Side-chain changes in a nanobody modelled against a Bradyrhizobium cupin domain

A site that mixes aromatic and aliphatic side chains with acidic ones poses a chemical problem: a binder must cover the nonpolar surface without burying unpaired charges. Such a site was examined on an (S)-ureidoglycine aminohydrolase cupin domain-containing protein from Bradyrhizobium. All structures, and all effects on binding, were computed rather than measured.

Target: MTPVVLKAPVNLPSDSLDSISPVSRPVGEPVSIMRSKVAFHSATDETNVGVWECSPGRWLRQVAEAEFCTFLSGRCTFTPDGGPAVVLEAGDSIYFHANTNGEWNVIEPLRKAYVILPGARSRV

Starting nanobody: EVKLVESGGGLVQPGGSLRLSCAASGSIYPIDRMGWYRQTPGKQRDLVADITDKGETNYGDSVKGRFTISRDNTKNTVYLQMNSLKPEDTAVYYCYGQDGIYNKYWGQGTQVTVSS

Folding the sequences together gives this model.
Amino acid sequence: MTPVVLKAPVNLPSDSLDSISPVSRPVGEPVSIMRSKVAFHSATDETNVGVWECSPGRWLRQVAEAEFCTFLSGRCTFTPDGGPAVVLEAGDSIYFHANTNGEWNVIEPLRKAYVILPGARSRV
Amino acid sequence: EVKLVESGGGLVQPGGSLRLSCAASGSIYPIDRMGWYRQTPGKQRDLVADITDKGETNYGDSVKGRFTISRDNTKNTVYLQMNSLKPEDTAVYYCYGQDGIYNKYWGQGTQVTVSS
């Protein structure tokens, strides 16, 4: 397998991020629309690498997998269940432990480079 | 809420065929990627096959050449034609769908048993 490279992902045109869906658990309006371009998706586990963007809006994150991402542009907060809000903007990185739930508040159109990590059990 | 409902599982003899179907309801947009995972007792779920809304397919190595995935976007339904079935194909087959990186949907599973 050759390395997977994201060349200047901040500069990708939005229309090249052709995987489009609204968030599944919006909180009020506007309803955020997600776009993504998947650079690598494992055939055997949940590993997924790519570029993602999200329009302004509030929505609930419910994700079983761990995730590491670096924000390329935009601004948001993430409020984990039971914890304080964290402000995130271009240049910040965040690691989400497996089963991290909480609320996104996307304030400015948000773009990130990400890796979705398989859970510990999926590596048996 | 997106809901996936599988059908078509059952008992079949080695060398036989089955066709699985999975219909999605509650989706505003065509689901980006739909497919099937399978799980044997005590093991992780393994990808069997998936297909994008543009028709791009991916198959697990153990089923390539024997299984064919297809979909009907107007019905939001994915199909798995399983030919030349072997005892090793015995498993619970789960339909899944994925929209973007976060929206994942799973069916309840259907048993496929290949036994003489």

Residues were numbered sequentially along each chain, and all changes were made in the nanobody. Each candidate was built on and compared with the current lead, initially the starting design.

1. Q98K altered a CDR3 glutamine that grazed target H41 and N48. Introducing it left predicted affinity about the same, and it was not kept. The lysine came near target E46 as well, but formed no salt bridge.

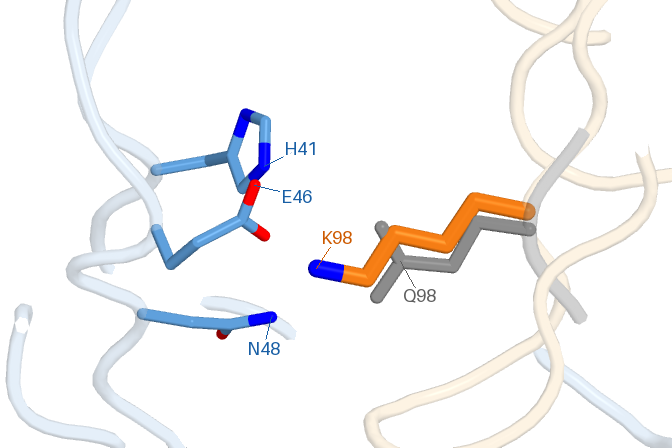
Q98K beside target H41, E46 and N48, with the old side chain gray, the new one orange and target residues blue. The close-ups each come from a single predicted structure, whose polar contacts are dashed; the text goes by what most predictions agree on, which may be fewer bonds.

2. R33P+K54R+D99V+N103R spanned all three CDRs. R33 had brushed target H41, K54 had paired with D18, D99 had rested against S21, and N103 had hydrogen-bonded to the P22 backbone. The set was expected to weaken the complex and was dropped. No reliable pose emerged, so the loss could not be traced to any one change.

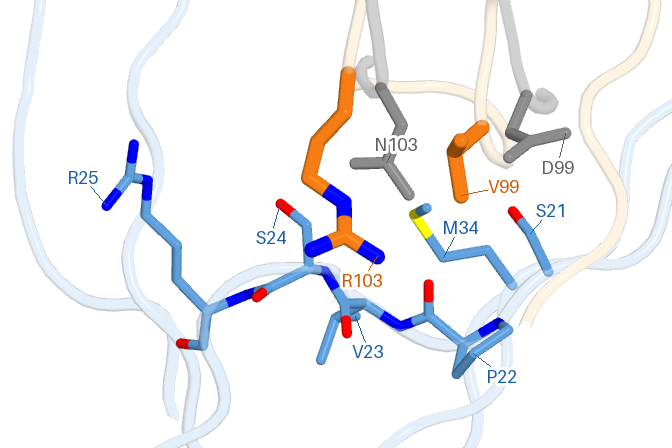
N103R and D99V, overlaid on the earlier pose, near target S21, P22 and S24.

3. Y102L+K104F changed CDR3. Y102 had lain against target W52, W59, V63 and E67 and hydrogen-bonded to E67 and K112, while K104 had formed a salt bridge with E65. The pair strongly disfavored modelled binding and was discarded. Its placement was uncertain, but removing a ring, its hydroxyl and a neighboring charge plausibly cost both packing and polar bonds.

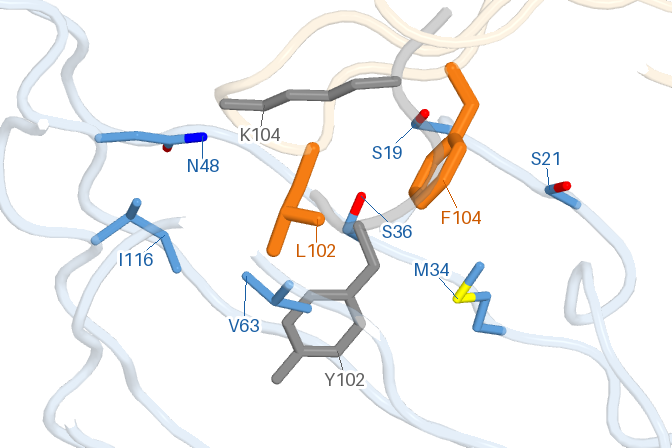
Y102L and K104F with target M34, N48, V63 and I116.

4. G100R replaced a CDR3 glycine whose backbone hydrogen-bonded to target S19. Introducing it sharply decreased predicted affinity, and the lead stood. No dependable pose was found. The loop may have lacked room for arginine or needed a backbone shape that glycine adopts easily.

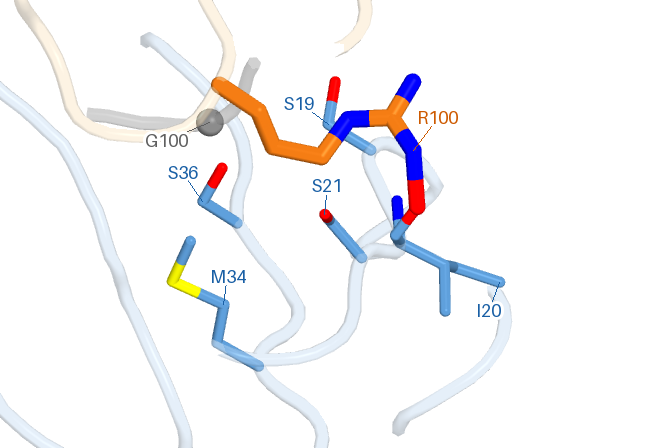
G100R near target S19, S21, M34 and S36.

5. K54P+G100A+I101Y+Y102F altered the salt bridge to target D18, the glycine bonded to S19, the isoleucine lying on W52 and Y114, and the tyrosine bonded to E67 and K112. The combination was expected to weaken the complex and was set aside. Its geometry was unresolved. Proline could not supply the lysine's charge, nor phenylalanine the tyrosine's hydroxyl, and either loss may have contributed.

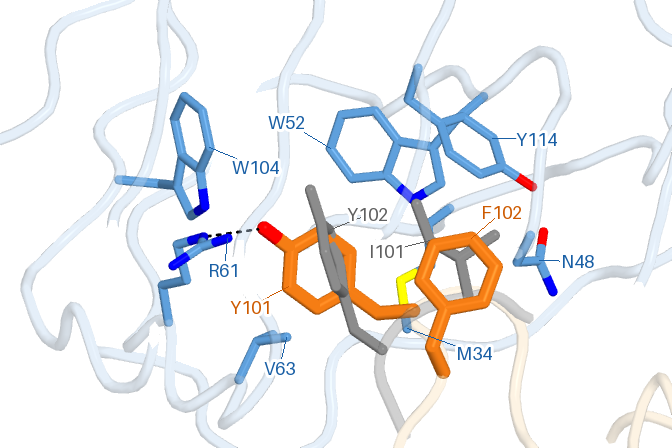
Y102F and I101Y among target W52, V63 and Y114.

6. Y29E+D99Q+Y102F+K104S changed a CDR1 tyrosine with no steady contact, together with CDR3 residues that met target S21, the tryptophan patch and E65, respectively. The set strongly disfavored computed binding and was rejected. The model could not place it with confidence. It lacked the groups that had bonded to E65, E67 and K112, a possible cause.

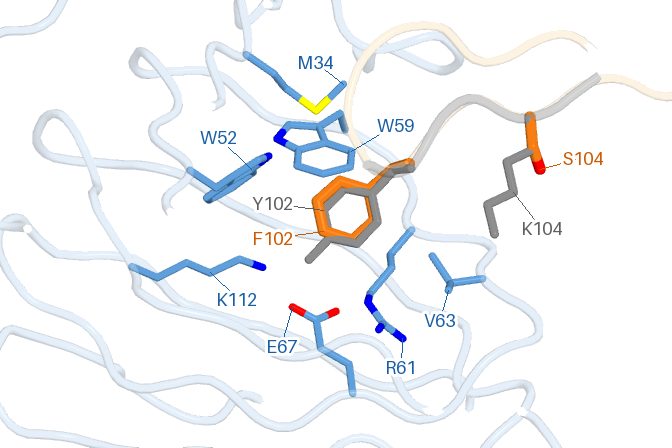
Y102F and K104S, superposed on the earlier pose, near target W52, W59, E67 and K112.

7. D32K+G100H replaced a CDR1 aspartate and the CDR3 glycine, both hydrogen-bonded to target S19. Introducing the pair greatly decreased predicted affinity, and it was not retained. No trustworthy pose resulted. Bulk at position 100 would fit the G100R result, although the charge reversal could also have mattered.

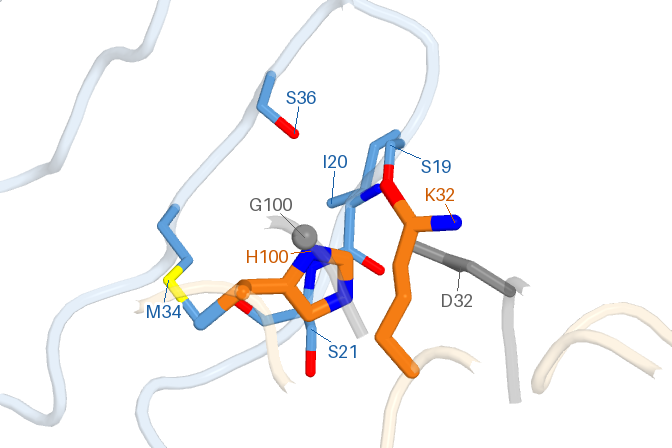
G100H and D32K beside target S19, I20 and S21.

8. Y29V+N58S+G100S+N103S introduced smaller residues everywhere except at the glycine. Y29 had no steady partner, N58 in CDR2 had skimmed target A43, and G100 and N103 had bonded to S19 and P22. A much weaker complex was expected, and the lead was unchanged. The pose was indeterminate. Even serine may have been unsuitable at position 100, but its effect was not isolated.

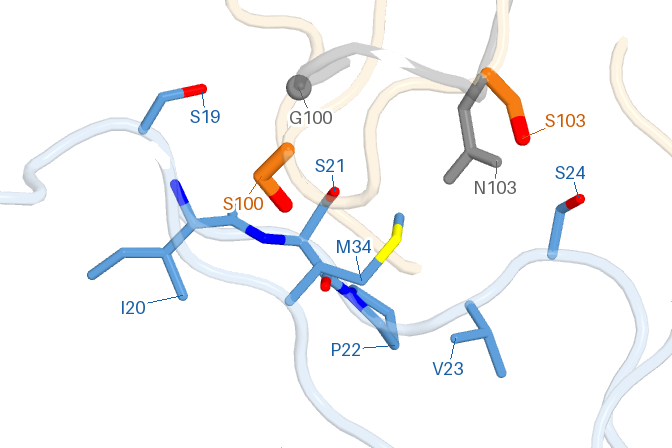
N103S and G100S, placed on the earlier pose, along target S19, S21 and P22.

9. Q98E+I101L+N103S+K104V altered CDR3 residues that lay, respectively, near target H41 and N48, on W52 and Y114, at the P22 backbone and against E65. The set disfavored predicted binding and was dropped. No firm pose was obtained. Adding an acid and removing a lysine near the target's glutamates may have been electrostatically unfavorable.

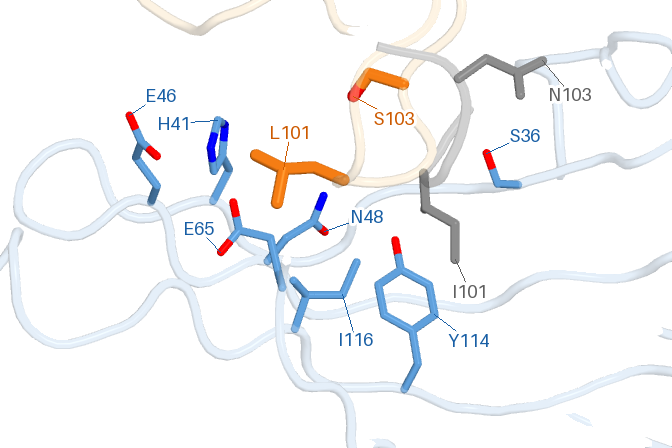
I101L and N103S with target E46, E65, Y114 and I116.

10. N58Q+Y96N+Q98K+D99L changed CDR2 and CDR3. N58 had skimmed target A43, Y96 had made no steady contact, Q98 had grazed H41 and N48, and D99 had rested on S21. Introducing the set increased predicted affinity, and it became the current lead.

The longer Q58 packed against A43, K98 formed a salt bridge with E46, L99 stayed on S21, and N96 found no steady partner. Elsewhere, nanobody Y37 met E46, Q44 gained a hydrogen bond to R121 and Y102 reached I116, while N103 lost its bond to P22. Since Q98K alone had been neutral, its salt bridge apparently depended on the accompanying changes.

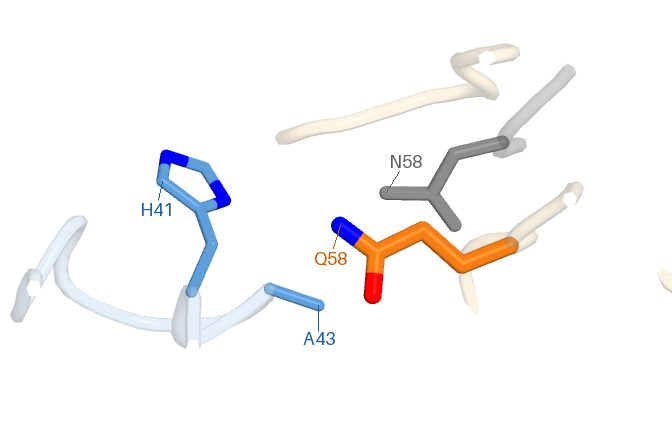
N58Q beside target H41 and A43.

11. P30K replaced a CDR1 proline that had no steady target contact. It was expected to strengthen the complex and was carried into the lead. The lysine also lacked a steady partner, so its contacts did not explain the gain. An indirect effect on loop shape or overall charge was possible.

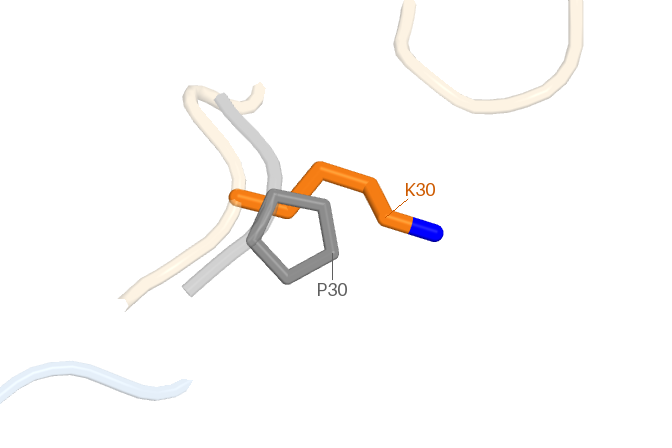
P30K, with no target residue close enough to be drawn.

12. Y29V+Q58L+G100K+Y102K was applied to a lead in which Y29 lay along target I20, S21 and P22, and Q58 hydrogen-bonded to H41 and packed on A43. G100 only grazed S19 and S36, while Y102 still occupied the tryptophan patch. The set strongly disfavored modelled binding and was discarded. No credible pose remained, perhaps because aromatic packing was lost and position 100 was crowded.

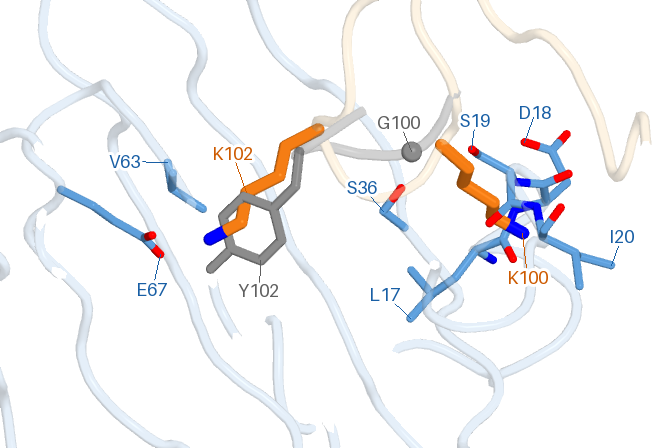
Y102K and G100K, overlaid on the earlier pose, near target S19, V63 and E67.

13. I101L+Y102F made conservative changes in CDR3. I101 had contacted target W52, Y114 and I116, and the adjacent Y102 had hydrogen-bonded to E67 and K112. Introducing the pair greatly decreased predicted affinity, and it was rejected. The pose was unreliable. Both positions stayed hydrophobic, suggesting that the tyrosine hydroxyl, the isoleucine branching or both were needed.

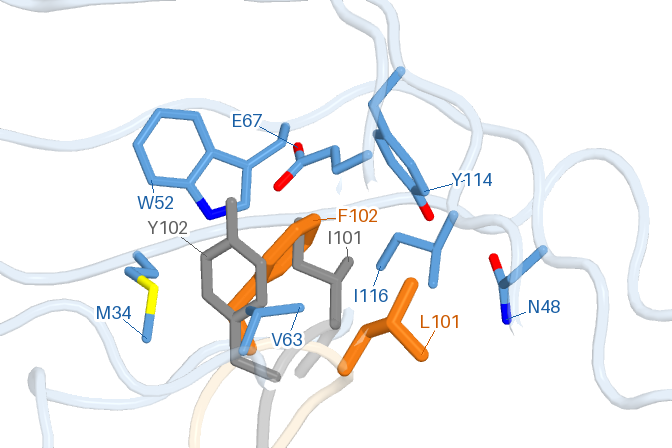
Y102F and I101L among target W52, E67, Y114 and I116.

14. D32Y+Y102E replaced the aspartate bonded to target S19 and the tyrosine spanning W52, W59, V63, E67, K112 and I116. The pair was expected to weaken the complex substantially and was not kept.

Y32 packed on S19 and V38, and nanobody N103 gained a hydrogen bond to S21, but E102 retained only W59 and V63, and I101 lost I116. A carboxylate probably suited this largely nonpolar patch poorly, especially near E67, although D32Y may have shared the cost.

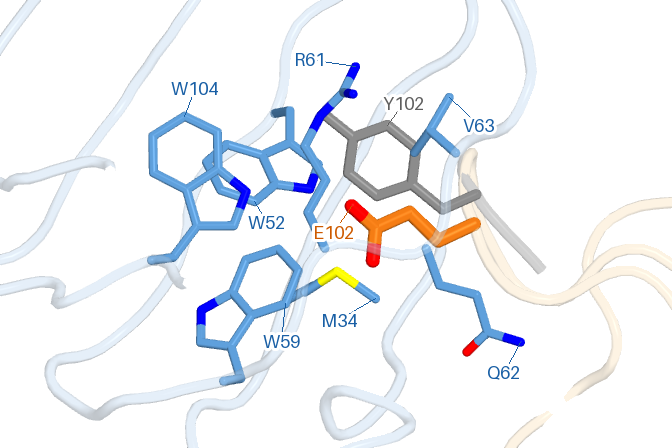
Y102E near target W52, W59 and V63.

15. L99D restored the starting aspartate where leucine had packed on target S21. This change disfavored predicted binding, so leucine stayed. The aspartate only skimmed S19, I20 and S21. As a lone reversion, it indicated that L99 contributed to the lead, probably by covering this strand without the cost of shielding a charge from water.

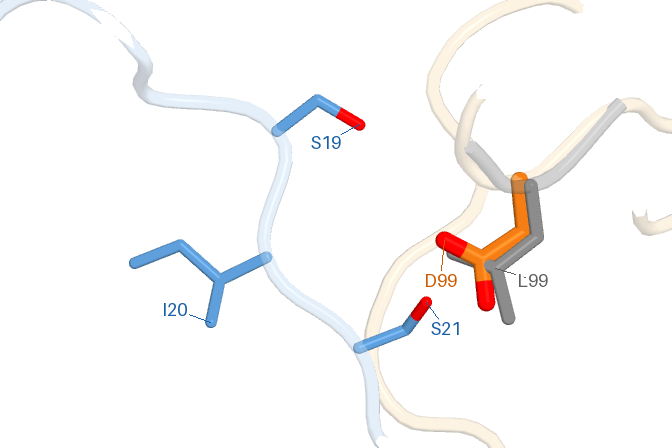
L99D beside target S19, I20 and S21.

16. D50R reversed the charge of a CDR2 residue that had brushed target H41. Introducing it sharply decreased predicted affinity, and it was dropped.

R50 formed a salt bridge with E46, and nanobody R33 hydrogen-bonded to H41. However, K98 and Y37 lost their contacts with E46, and L47 left A43. The arginine appeared to compete for an acid that was already paired, disturbing the nearby framework packing.

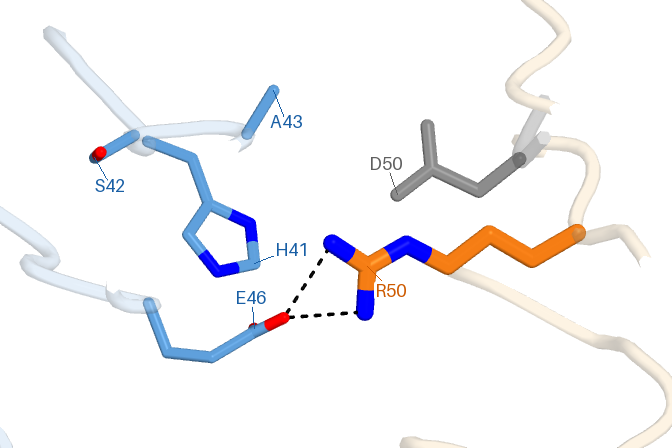
D50R with target H41, A43 and E46.

17. D32S+N103L changed the aspartate bonded to target S19 and an asparagine that now only grazed S24 and M34. The pair was expected to strengthen the complex and became the current lead.

S32 made only light contact with S19, whereas L103 packed on P22 and S24. Nanobody L99 added a backbone hydrogen bond to S21 and packing on P22, and Y102 reached M34, while Y29 lost S21. Nonpolar contact around the proline plausibly outweighed the lost S19 bond, though neither change was tested alone.

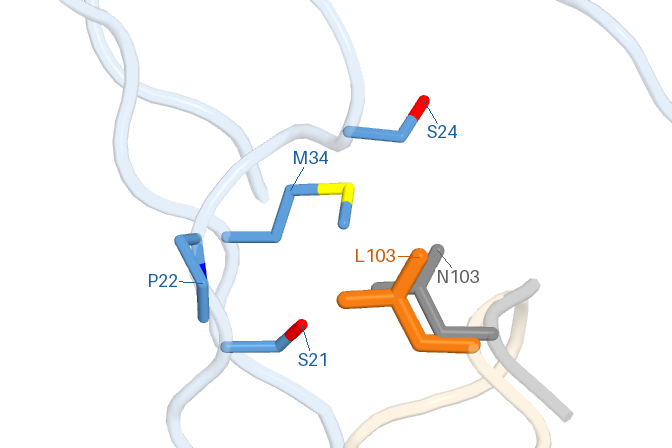
N103L beside target S21, P22, S24 and M34.

Candidate 17 was the best design overall. It carried P30K+D32S+N58Q+Y96N+Q98K+D99L+N103L and was predicted to bind far better than the starting nanobody, with a confidently modelled interface.

Final nanobody: EVKLVESGGGLVQPGGSLRLSCAASGSIYKISRMGWYRQTPGKQRDLVADITDKGETQYGDSVKGRFTISRDNTKNTVYLQMNSLKPEDTAVYYCNGKLGIYLKYWGQGTQVTVSS

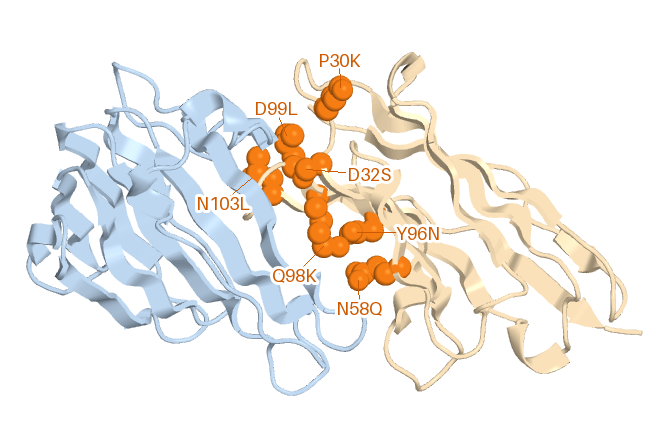
The final complex, with the target pale blue, the nanobody pale orange and side chains that differ from the start as orange spheres.

The predictions favored an interface centered on CDR3, with I101 against target W52, Y114 and I116, and Y102 packing on the tryptophan patch while hydrogen-bonding to E67 and K112. Leucines at 99 and 103, together with Y29, covered the target stretch from I20 to S24. Around this core, the favored design paired nanobody K54, K98 and K104 with target D18, E46 and E65, respectively. Q58 and R33 met target H41, while framework Y37, L47 and Q44 met E46, A43 and R121.

The predictions argued against aspartate at 99 and against an arginine at 50 competing for E46. Every candidate that replaced G100, I101, Y102 or K104 also fared worse, although among these only G100R was tested alone. The favored approach was to preserve those residues, add nonpolar contact around target S21 and P22, and offer the target's peripheral acids basic partners that did not displace existing contacts.